Engineer: The target is a polysaccharide biosynthesis protein from Chloroflexota: MTEGKELRVLVILGEGGHTVEMIRLVDLLGPVYRYAYVVVKEESLSEQKIRIPGPIYRINRPQWKVEPRWKVALRYVRLTWQSMWILARARPQVILQSGPGLAVPLSLLGKLLGARVIYVENGARVRHPSLTGRIMYRFADLFFVQWPELQEHVFPNAIYAGMLHGGLGSSEKGDGA

The starting antibody Fv, numbered sequentially along each chain (HC heavy, LC light), is: VH: QVQLVQSGAEVKKPGASVKVSCKASGYNIMFAAIHWVRQAPGQGLEWIGKIHPLLDDIHFNQKFEDRATLTVDRSTSTVYMELSSLRSEDTAVYYCAKQYGGALDYWGQGTTVTVSS VL: DIQMTQSPSSLSASVGDRVTITCRTSGNIYGYLAWYQQKPGKAPKLLIYNANTLADAVPSRFSGSGSGTDYTLTISSLQPEDFATYYCQHYYGSRPTFGGGTKVEIK

The predicted pose of the binder on its target:
């Protein structure tokens, strides 16, 4: 019997490419950890891509479109409250994320509570960092980039690790060919 | 193309230690566990342990917990398995293997370790 | 740790035969099971993972089935290159284990 020493891993599923990258990382890690997922309430496709089951927690976008500043402020309060609630329930030891920016409050609060925060800059970012990447570079316990130009010119302390979607059994080279 | 290349055959005396390397290419070593599996002559496969560098997650078969050590060198994309206090029963072929979704999709070529007096 | 009982330990078969190998576990592994083929002097090769999903480049004559504690590898029409030893492995949790192996020999 596998004993209950499994790591609790919280995976933040953003939207679009962020979700794809994070699901691929979870598939590589395998069904050996206690996964929990954070999805955006306003978007339903991300949770349909989950293959390794775990609890799903939902958050709202802090900003939908151009809105009065007081409504945006209320949404950030809600996001912070949702983040605190998720961390209290999931009690993660590791937080995995690649953005988008809604992942930042959850990650920062998680780090304050002792979680190890692992950030992977999106593969679409070849030369120009994301805003989330700039913030997380200062706070993440491990910070990965998928392109060497970002390591060389923007994030010198980042780990250049090749492409996440470069493959298990694929013809694509994972380390910069 | 994923490839795991192991160090060469070793002959050791009882009581010594052996350190076998497994160099990974074609994927990022940080994102998949490397497992170690051995096979004594004429015997089946025996799981030794695993290391997942991203999560700093190391687990061993209970039989080997006191004698086995797994380490990783990120700069060379190489995982090392060290087995101490060798006995003649440790004579085997030692494999490293890459995890995908829990299964072991790529295997090294094997390293023969012979323990004899 | 979950124990794996693989049967038979060996079998003899002719080319064209349907071959069935079973793997039974001491506890529920929820379909987290793989099958490997190993030829003498070679490393094992992954055939099937998640109980029933073929690995890349594996011929369709191989299939897996089962759930809970009982799992089966089937070779629908045995070929000369299929004479080998087959192993099951569970990966539910942090300490996977292998079955004892099944040697498939030419009759």
């Amino acid at each position: 019997m596998t004993e209950g020493k499994e790591l609790r891993v919280l995976v933040i599923l953003g939207e679009g490419g962020h979700t794809v990258e994070m699901i691929r990382l979870v598939d590589l890690l395998g069904p050996v950890y206690r996964y929990a997922y954070v999805v955006v309430k306003e978007e339903s496709l991300s949770e349909q891509k989950i293959r390794i089951p775990g609890p799903i927690y939902r958050i709202n976008r802090p900003q939908w479109k151009v809105e009065p500043r007081w409504k945006v402020a209320l949404r950030y309060v809600r996001l912070t409250w949702q983040s605190m609630w998720i961390l209290a329930r999931a009690r993660p030891q590791v937080i995995l994320q690649s953005g988008p920016g809604l992942a930042v409050p959850l990650s920062l609060l998680g780090k304050l509570l002792g979680a190890r925060v692992i950030y992977v800059e999106n593969g679409a970012r070849v030369r120009h960092p994301s805003l989330t990447g700039r913030i997380m570079y200062r706070f993440a316990d491990l910070f990965f980039v998928q392109w060497p130009e970002l390591q060389e010119h923007v994030f010198p302390n980042a780990i250049y690790a090749g492409m996440l979607h470069g493959g298990l059994g694929s013809s694509e080279k994972g380390d910069g060919a | 193309q994923v490839q795991l290349v192991q160090s060469g055959a070793e002959v050791k005396k009882p009581g010594a230690s052996v350190k076998v390397s497994c160099k990974a290419s074609g994927y990022n070593i940080m994102f998949a566990a490397i497992h170690w599996v051995r096979q004594a002559p004429g015997q089946g496969l025996e799981w030794i342990g695993k290391i997942h560098p991203l999560l700093d997650d190391i687990h061993f078969n209970q039989k080997f917990e006191d004698r086995a050590t797994l380490t990783v060198d990120r700069s060379t994309s190489t995982v090392y398995m060290e087995l101490s206090s060798l006995r003649s029963e440790d004579t085997a072929v030692y494999y490293c293997a890459k995890q995908y979704g829990g299964a072991l999709d790529y295997w090294g070529q094997g390293t023969t370790v012979t323990v004899s007096s | 740790d979950i124990q794996m009982t693989q049967s038979p330990s060996s079998l003899s078969a002719s080319v064209g035969d349907r071959v069935t190998i079973t793997c039974r576990t001491s506890g529920n592994i929820y379909g987290y099971l793989a099958w490997y083929q190993q030829k003498p002097g070679k490393a094992p090769k992954l055939l099937i993972y998640n109980a029933n999903t073929l690995a890349d480049a594996v011929p369709s004559r191989f299939s897996g089935s089962g759930s809970g504690t009982d799992y089966t590898l089937t070779i629908s029409s045995l070929q000369p290159e299929d004479f080998a030893t087959y192993y099951c492995q569970h990966y539910y949790g942090s300490r996977p284990t292998f079955g004892g192996g099944t040697k498939v020999e030419i009759k």

Analyst: All structures and outcomes here are computational predictions, untested by experiment.

Engineer: What does HC N28H+D57E+G101Y do?

Analyst: It ranks about level with the starting sequence, which stays as the parent. HC Y101 adds a hydrogen bond to target D27, but HC H28 and E57 lose those to target A161 and Y33. These changes may cancel out.

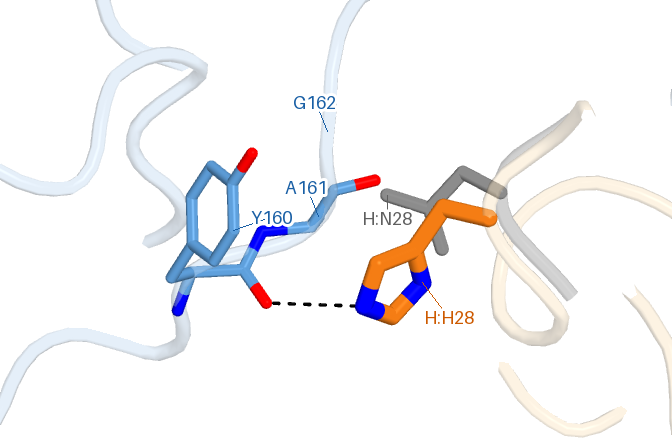
HC N28H beside target Y160, A161 and G162, with the old side chain gray, the new one orange and target residues blue. Only one of the repeated predictions is pictured each time, with dashes for its possible hydrogen bonds; the text follows the consensus of the predictions, so the two can differ.

Engineer: And HC L54N+D57T?

Analyst: That is a large predicted loss, with no reliable pose. In the parent sequence, CDR-H2 rests HC L54 against target I118 and F144, while HC D57 hydrogen-bonds to target Y33. A polar asparagine probably suits that greasy patch poorly, though either edit could be responsible.

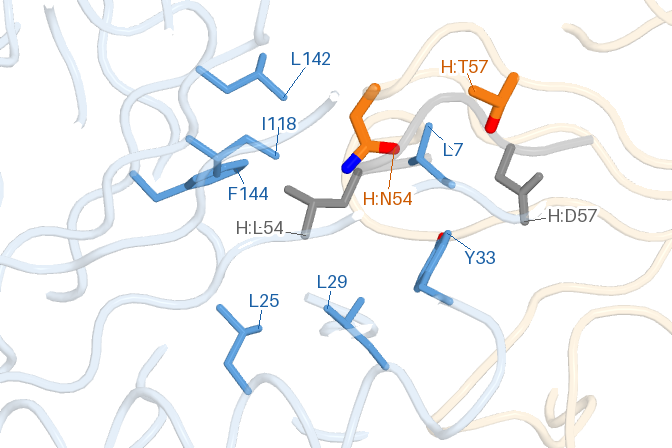
HC L54N+D57T with target Y33, I118 and F144.

Engineer: What about HC L54Y+D105E+Y106E?

Analyst: It ranks far lower, and the model cannot place it confidently. HC D105 and Y106 had little or no target contact, so I suspect tyrosine is too bulky for the leucine's spot. Disruption at the base of CDR-H3 is also possible.

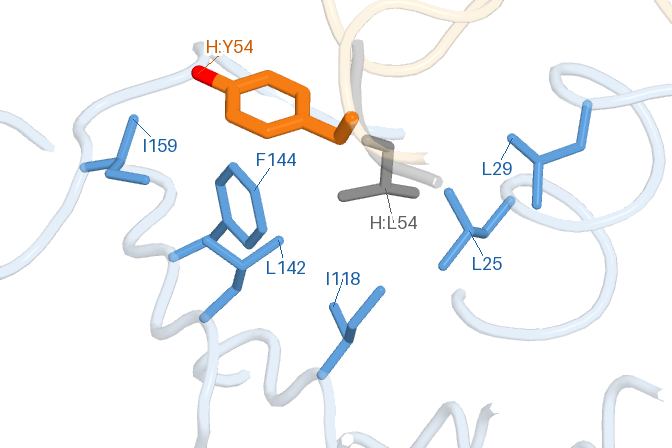
HC L54Y near target L25, I118 and F144.

Engineer: How does HC F31I+Y100V+G101I fare?

Analyst: It underperforms badly in silico, with no dependable pose. HC F31 in CDR-H1 lay against target L25, F144, A161 and L164, and HC Y100 against L28 and L168. Losing both rings, or restricting the flexible backbone at HC 101, could explain it.

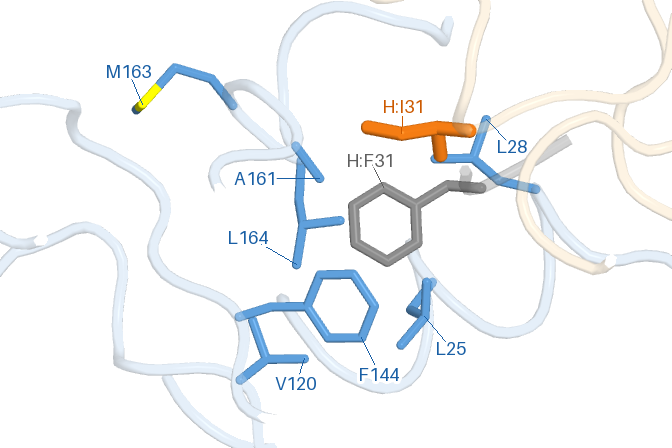
HC F31I among target L25, F144, A161 and L164.

Engineer: What happens with HC F31W+Q99Y+Y100S?

Analyst: This variant is predicted to improve binding and becomes the parent sequence. HC W31 keeps the phenylalanine's hydrophobic contacts and adds a hydrogen bond to the target A161 backbone, something an indole can offer and a phenyl cannot. HC Y99 trades a hydrogen bond to the target L29 backbone for packing on G30. HC S100 gives up target L28, but meets G167 and forms a backbone hydrogen bond with L168. The pose shifts too, and no single edit can take the credit.

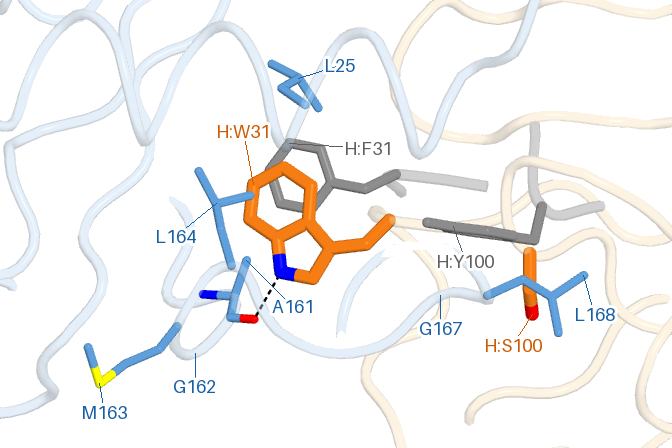
HC F31W and Y100S with target L25, A161, G167 and L168.

Engineer: What does HC Y99I do alone?

Analyst: It is predicted to be very harmful, leaving no trustworthy pose. The tyrosine lay against target G30, and a flat ring plausibly covers that exposed backbone better than a branched isoleucine can.

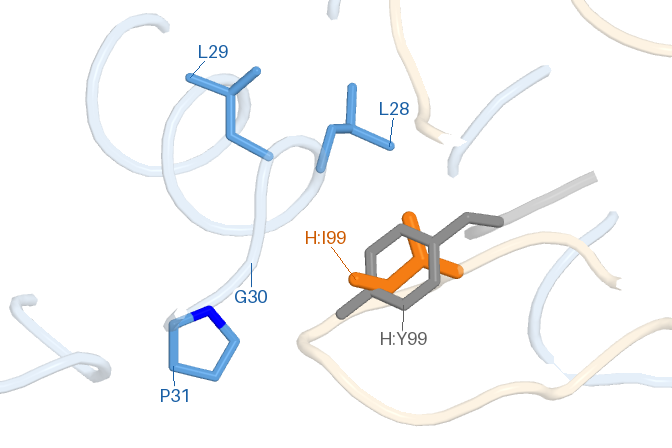
HC Y99I beside target L28, L29 and G30.

Engineer: And HC D105Y?

Analyst: It is predicted to be harmless but no help, so it is not kept. HC 105 swaps target L168 for G174. In the shifted pose, HC W31 reaches target V120 and HC Y99 reaches L28, while LC Y49 loses L168, apparently an even trade.

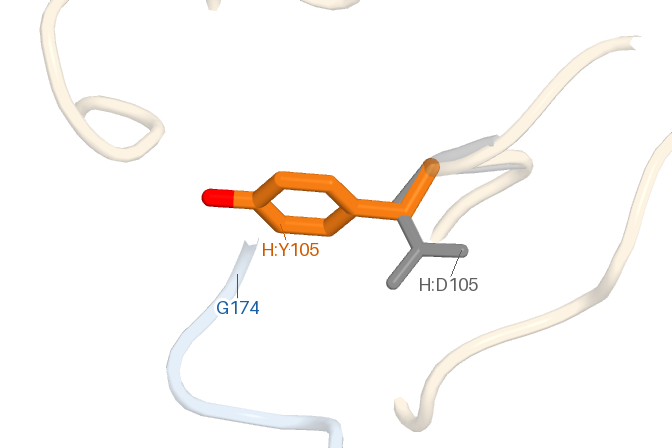
HC D105Y near target G174, with the old binder laid onto the new pose.

Engineer: What about HC G102L+A103V with LC S94W?

Analyst: The variant ranks lower. LC W94 gains packing on target K5 and E6, but the enlarged CDR-H3 residues make little or no contact, and HC D105 and LC Y49 both lose target L168. Extra bulk in that loop may be unwelcome, though the edits cannot be separated.

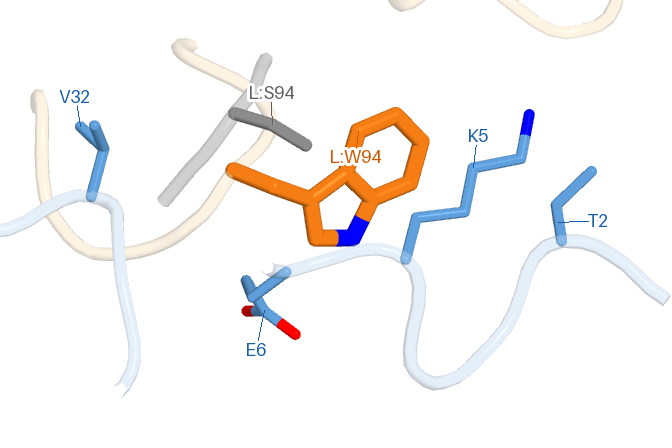
LC S94W near target K5, E6 and V32.

Engineer: How about HC D57W with LC Y49L+S94D?

Analyst: That is predicted to impair binding severely, and no convincing pose emerges. It removes the aspartate that bonded to target Y33 and the tyrosine that touched L168, and puts an acid near target E6. Any of these might contribute.

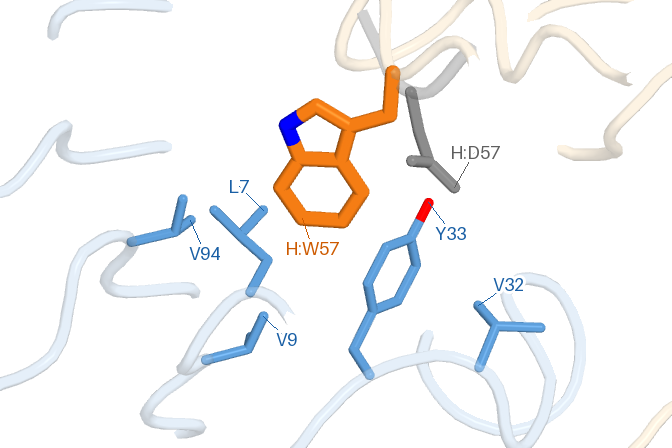
HC D57W near target L7, V32 and Y33.

Engineer: And HC Y99I with LC S94L?

Analyst: It ranks far below the parent sequence. HC I99 loses target G30 and only grazes L28 and L29. LC L94 picks up target E6, but that does not offset an edit already damaging on its own.

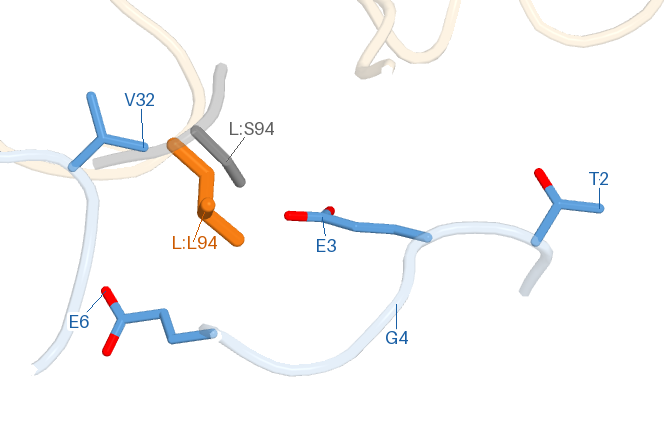
LC S94L beside target E3, E6 and V32.

Engineer: What comes of HC A103G?

Analyst: A predicted gain, and it is carried forward. The alanine only brushed target L168, and the glycine makes no lasting contact. As the pose shifts, HC N28 bonds to the target Y160 backbone, HC W31 reaches V120 and HC Y99 reaches L28, while HC D105 and LC Y49 release L168. Glycine may let CDR-H3 settle better. HC D105Y made similar packing changes without benefit, so packing alone does not explain it.

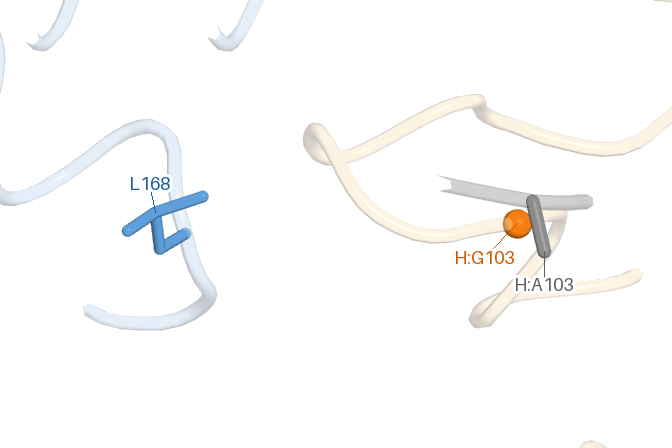
HC A103G near target L168.

Engineer: What about HC W31F+H52V+S100Y?

Analyst: It underperforms the parent sequence in silico. HC F31 keeps the packing but loses the hydrogen bond to target A161. HC V52 scarcely reaches target L29, where histidine was in contact, while HC Y100 gains packing on L28. The missing bond is a plausible cause, but is not isolated.

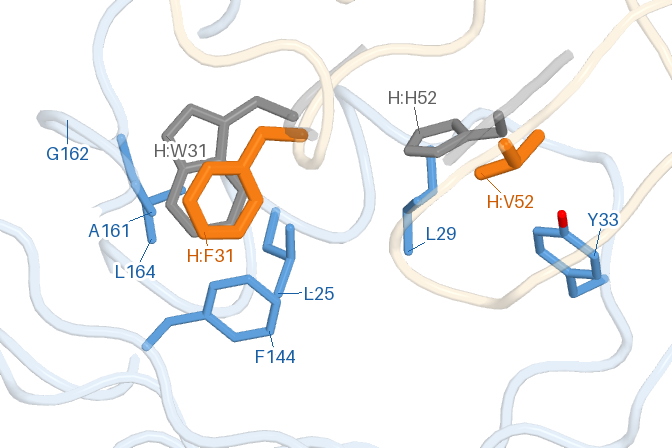
HC W31F and H52V with target L29, Y33, F144 and A161.

Engineer: And HC H52T+K98P?

Analyst: This pair is predicted to be helpful and joins the parent sequence. HC T52 exchanges packing on target L29 for a hydrogen bond to Y33, using a hydroxyl that the similarly sized valine lacks. HC P98 contacts target L168, which the lysine no longer did. The pose moves, bringing framework HC V2 onto target G167 and L168 and HC R74 onto I159, while HC N28 loses its bond to Y160. Either edit, or both, may matter.

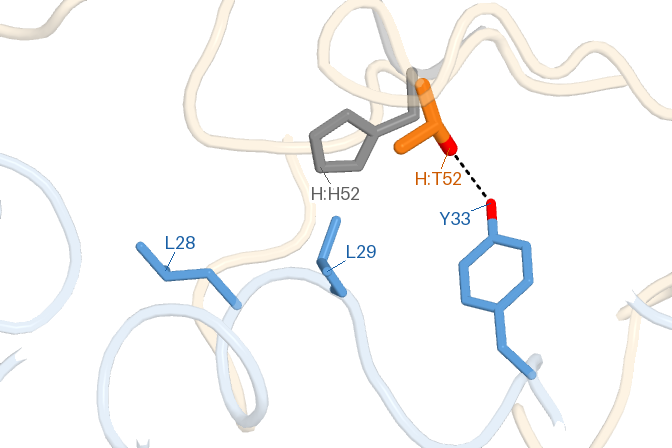
HC H52T beside target L28, L29 and Y33.

Engineer: What does HC W31I+D57W with LC Y32I do?

Analyst: It ranks much lower. HC I31 retains only target L164, losing the other hydrophobic contacts and the A161 bond. HC W57 leaves target Y33 for L7 and the N-terminal residues. LC I32 still touches target P31, though LC Y91 no longer does. Underfilling the tryptophan's site probably contributes.

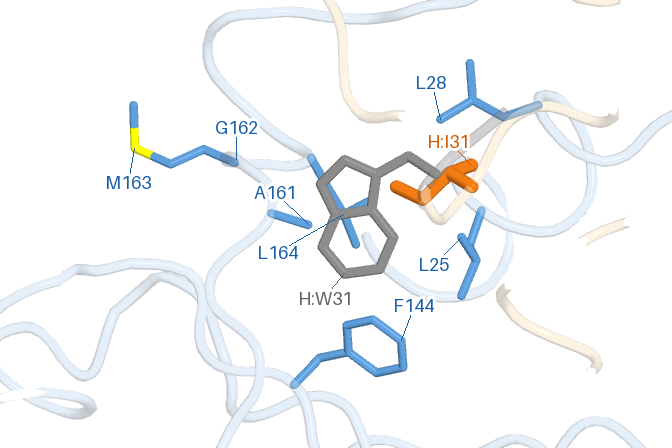
HC W31I among target L25, F144, A161 and L164.

Engineer: Which design comes out best overall?

Analyst: The one carrying HC F31W+H52T+K98P+Q99Y+Y100S+A103G, with LC unchanged. It ranks far above the start, and its interface is confidently predicted: VH: QVQLVQSGAEVKKPGASVKVSCKASGYNIMWAAIHWVRQAPGQGLEWIGKITPLLDDIHFNQKFEDRATLTVDRSTSTVYMELSSLRSEDTAVYYCAPYSGGGLDYWGQGTTVTVSS VL: DIQMTQSPSSLSASVGDRVTITCRTSGNIYGYLAWYQQKPGKAPKLLIYNANTLADAVPSRFSGSGSGTDYTLTISSLQPEDFATYYCQHYYGSRPTFGGGTKVEIK

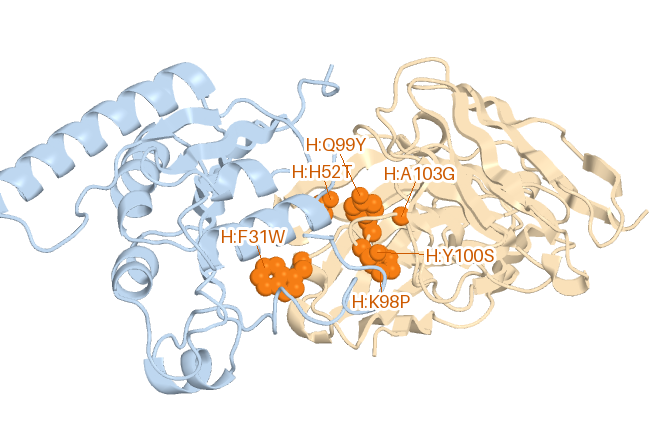
The final complex, with the target pale blue, the binder pale orange and side chains differing from the start as orange spheres.

Engineer: What does this target want from a binder?

Analyst: The predictions favor covering its hydrophobic face around L25, V120, F144 and L164 with a large aromatic at HC 31, preferably tryptophan, which also bonds to the A161 backbone. Alongside, they favor leucines at HC 54 and 55 against target L29, I118 and L7, and small polar partners for target Y33 at HC 52 and 57.

In CDR-H3, they favor tyrosine at HC 99 over target L28 and G30, compact residues at HC 98 and 100 beside target L168, and glycine at HC 103. LC Y32 and Y91 hold target P31.

The clearest thing to avoid is isoleucine at HC 99. Isoleucine at HC 31, replacements for HC L54, tryptophan at HC 57 and bulk at HC 102 and 103 also look unfavorable, though they appear only alongside other edits.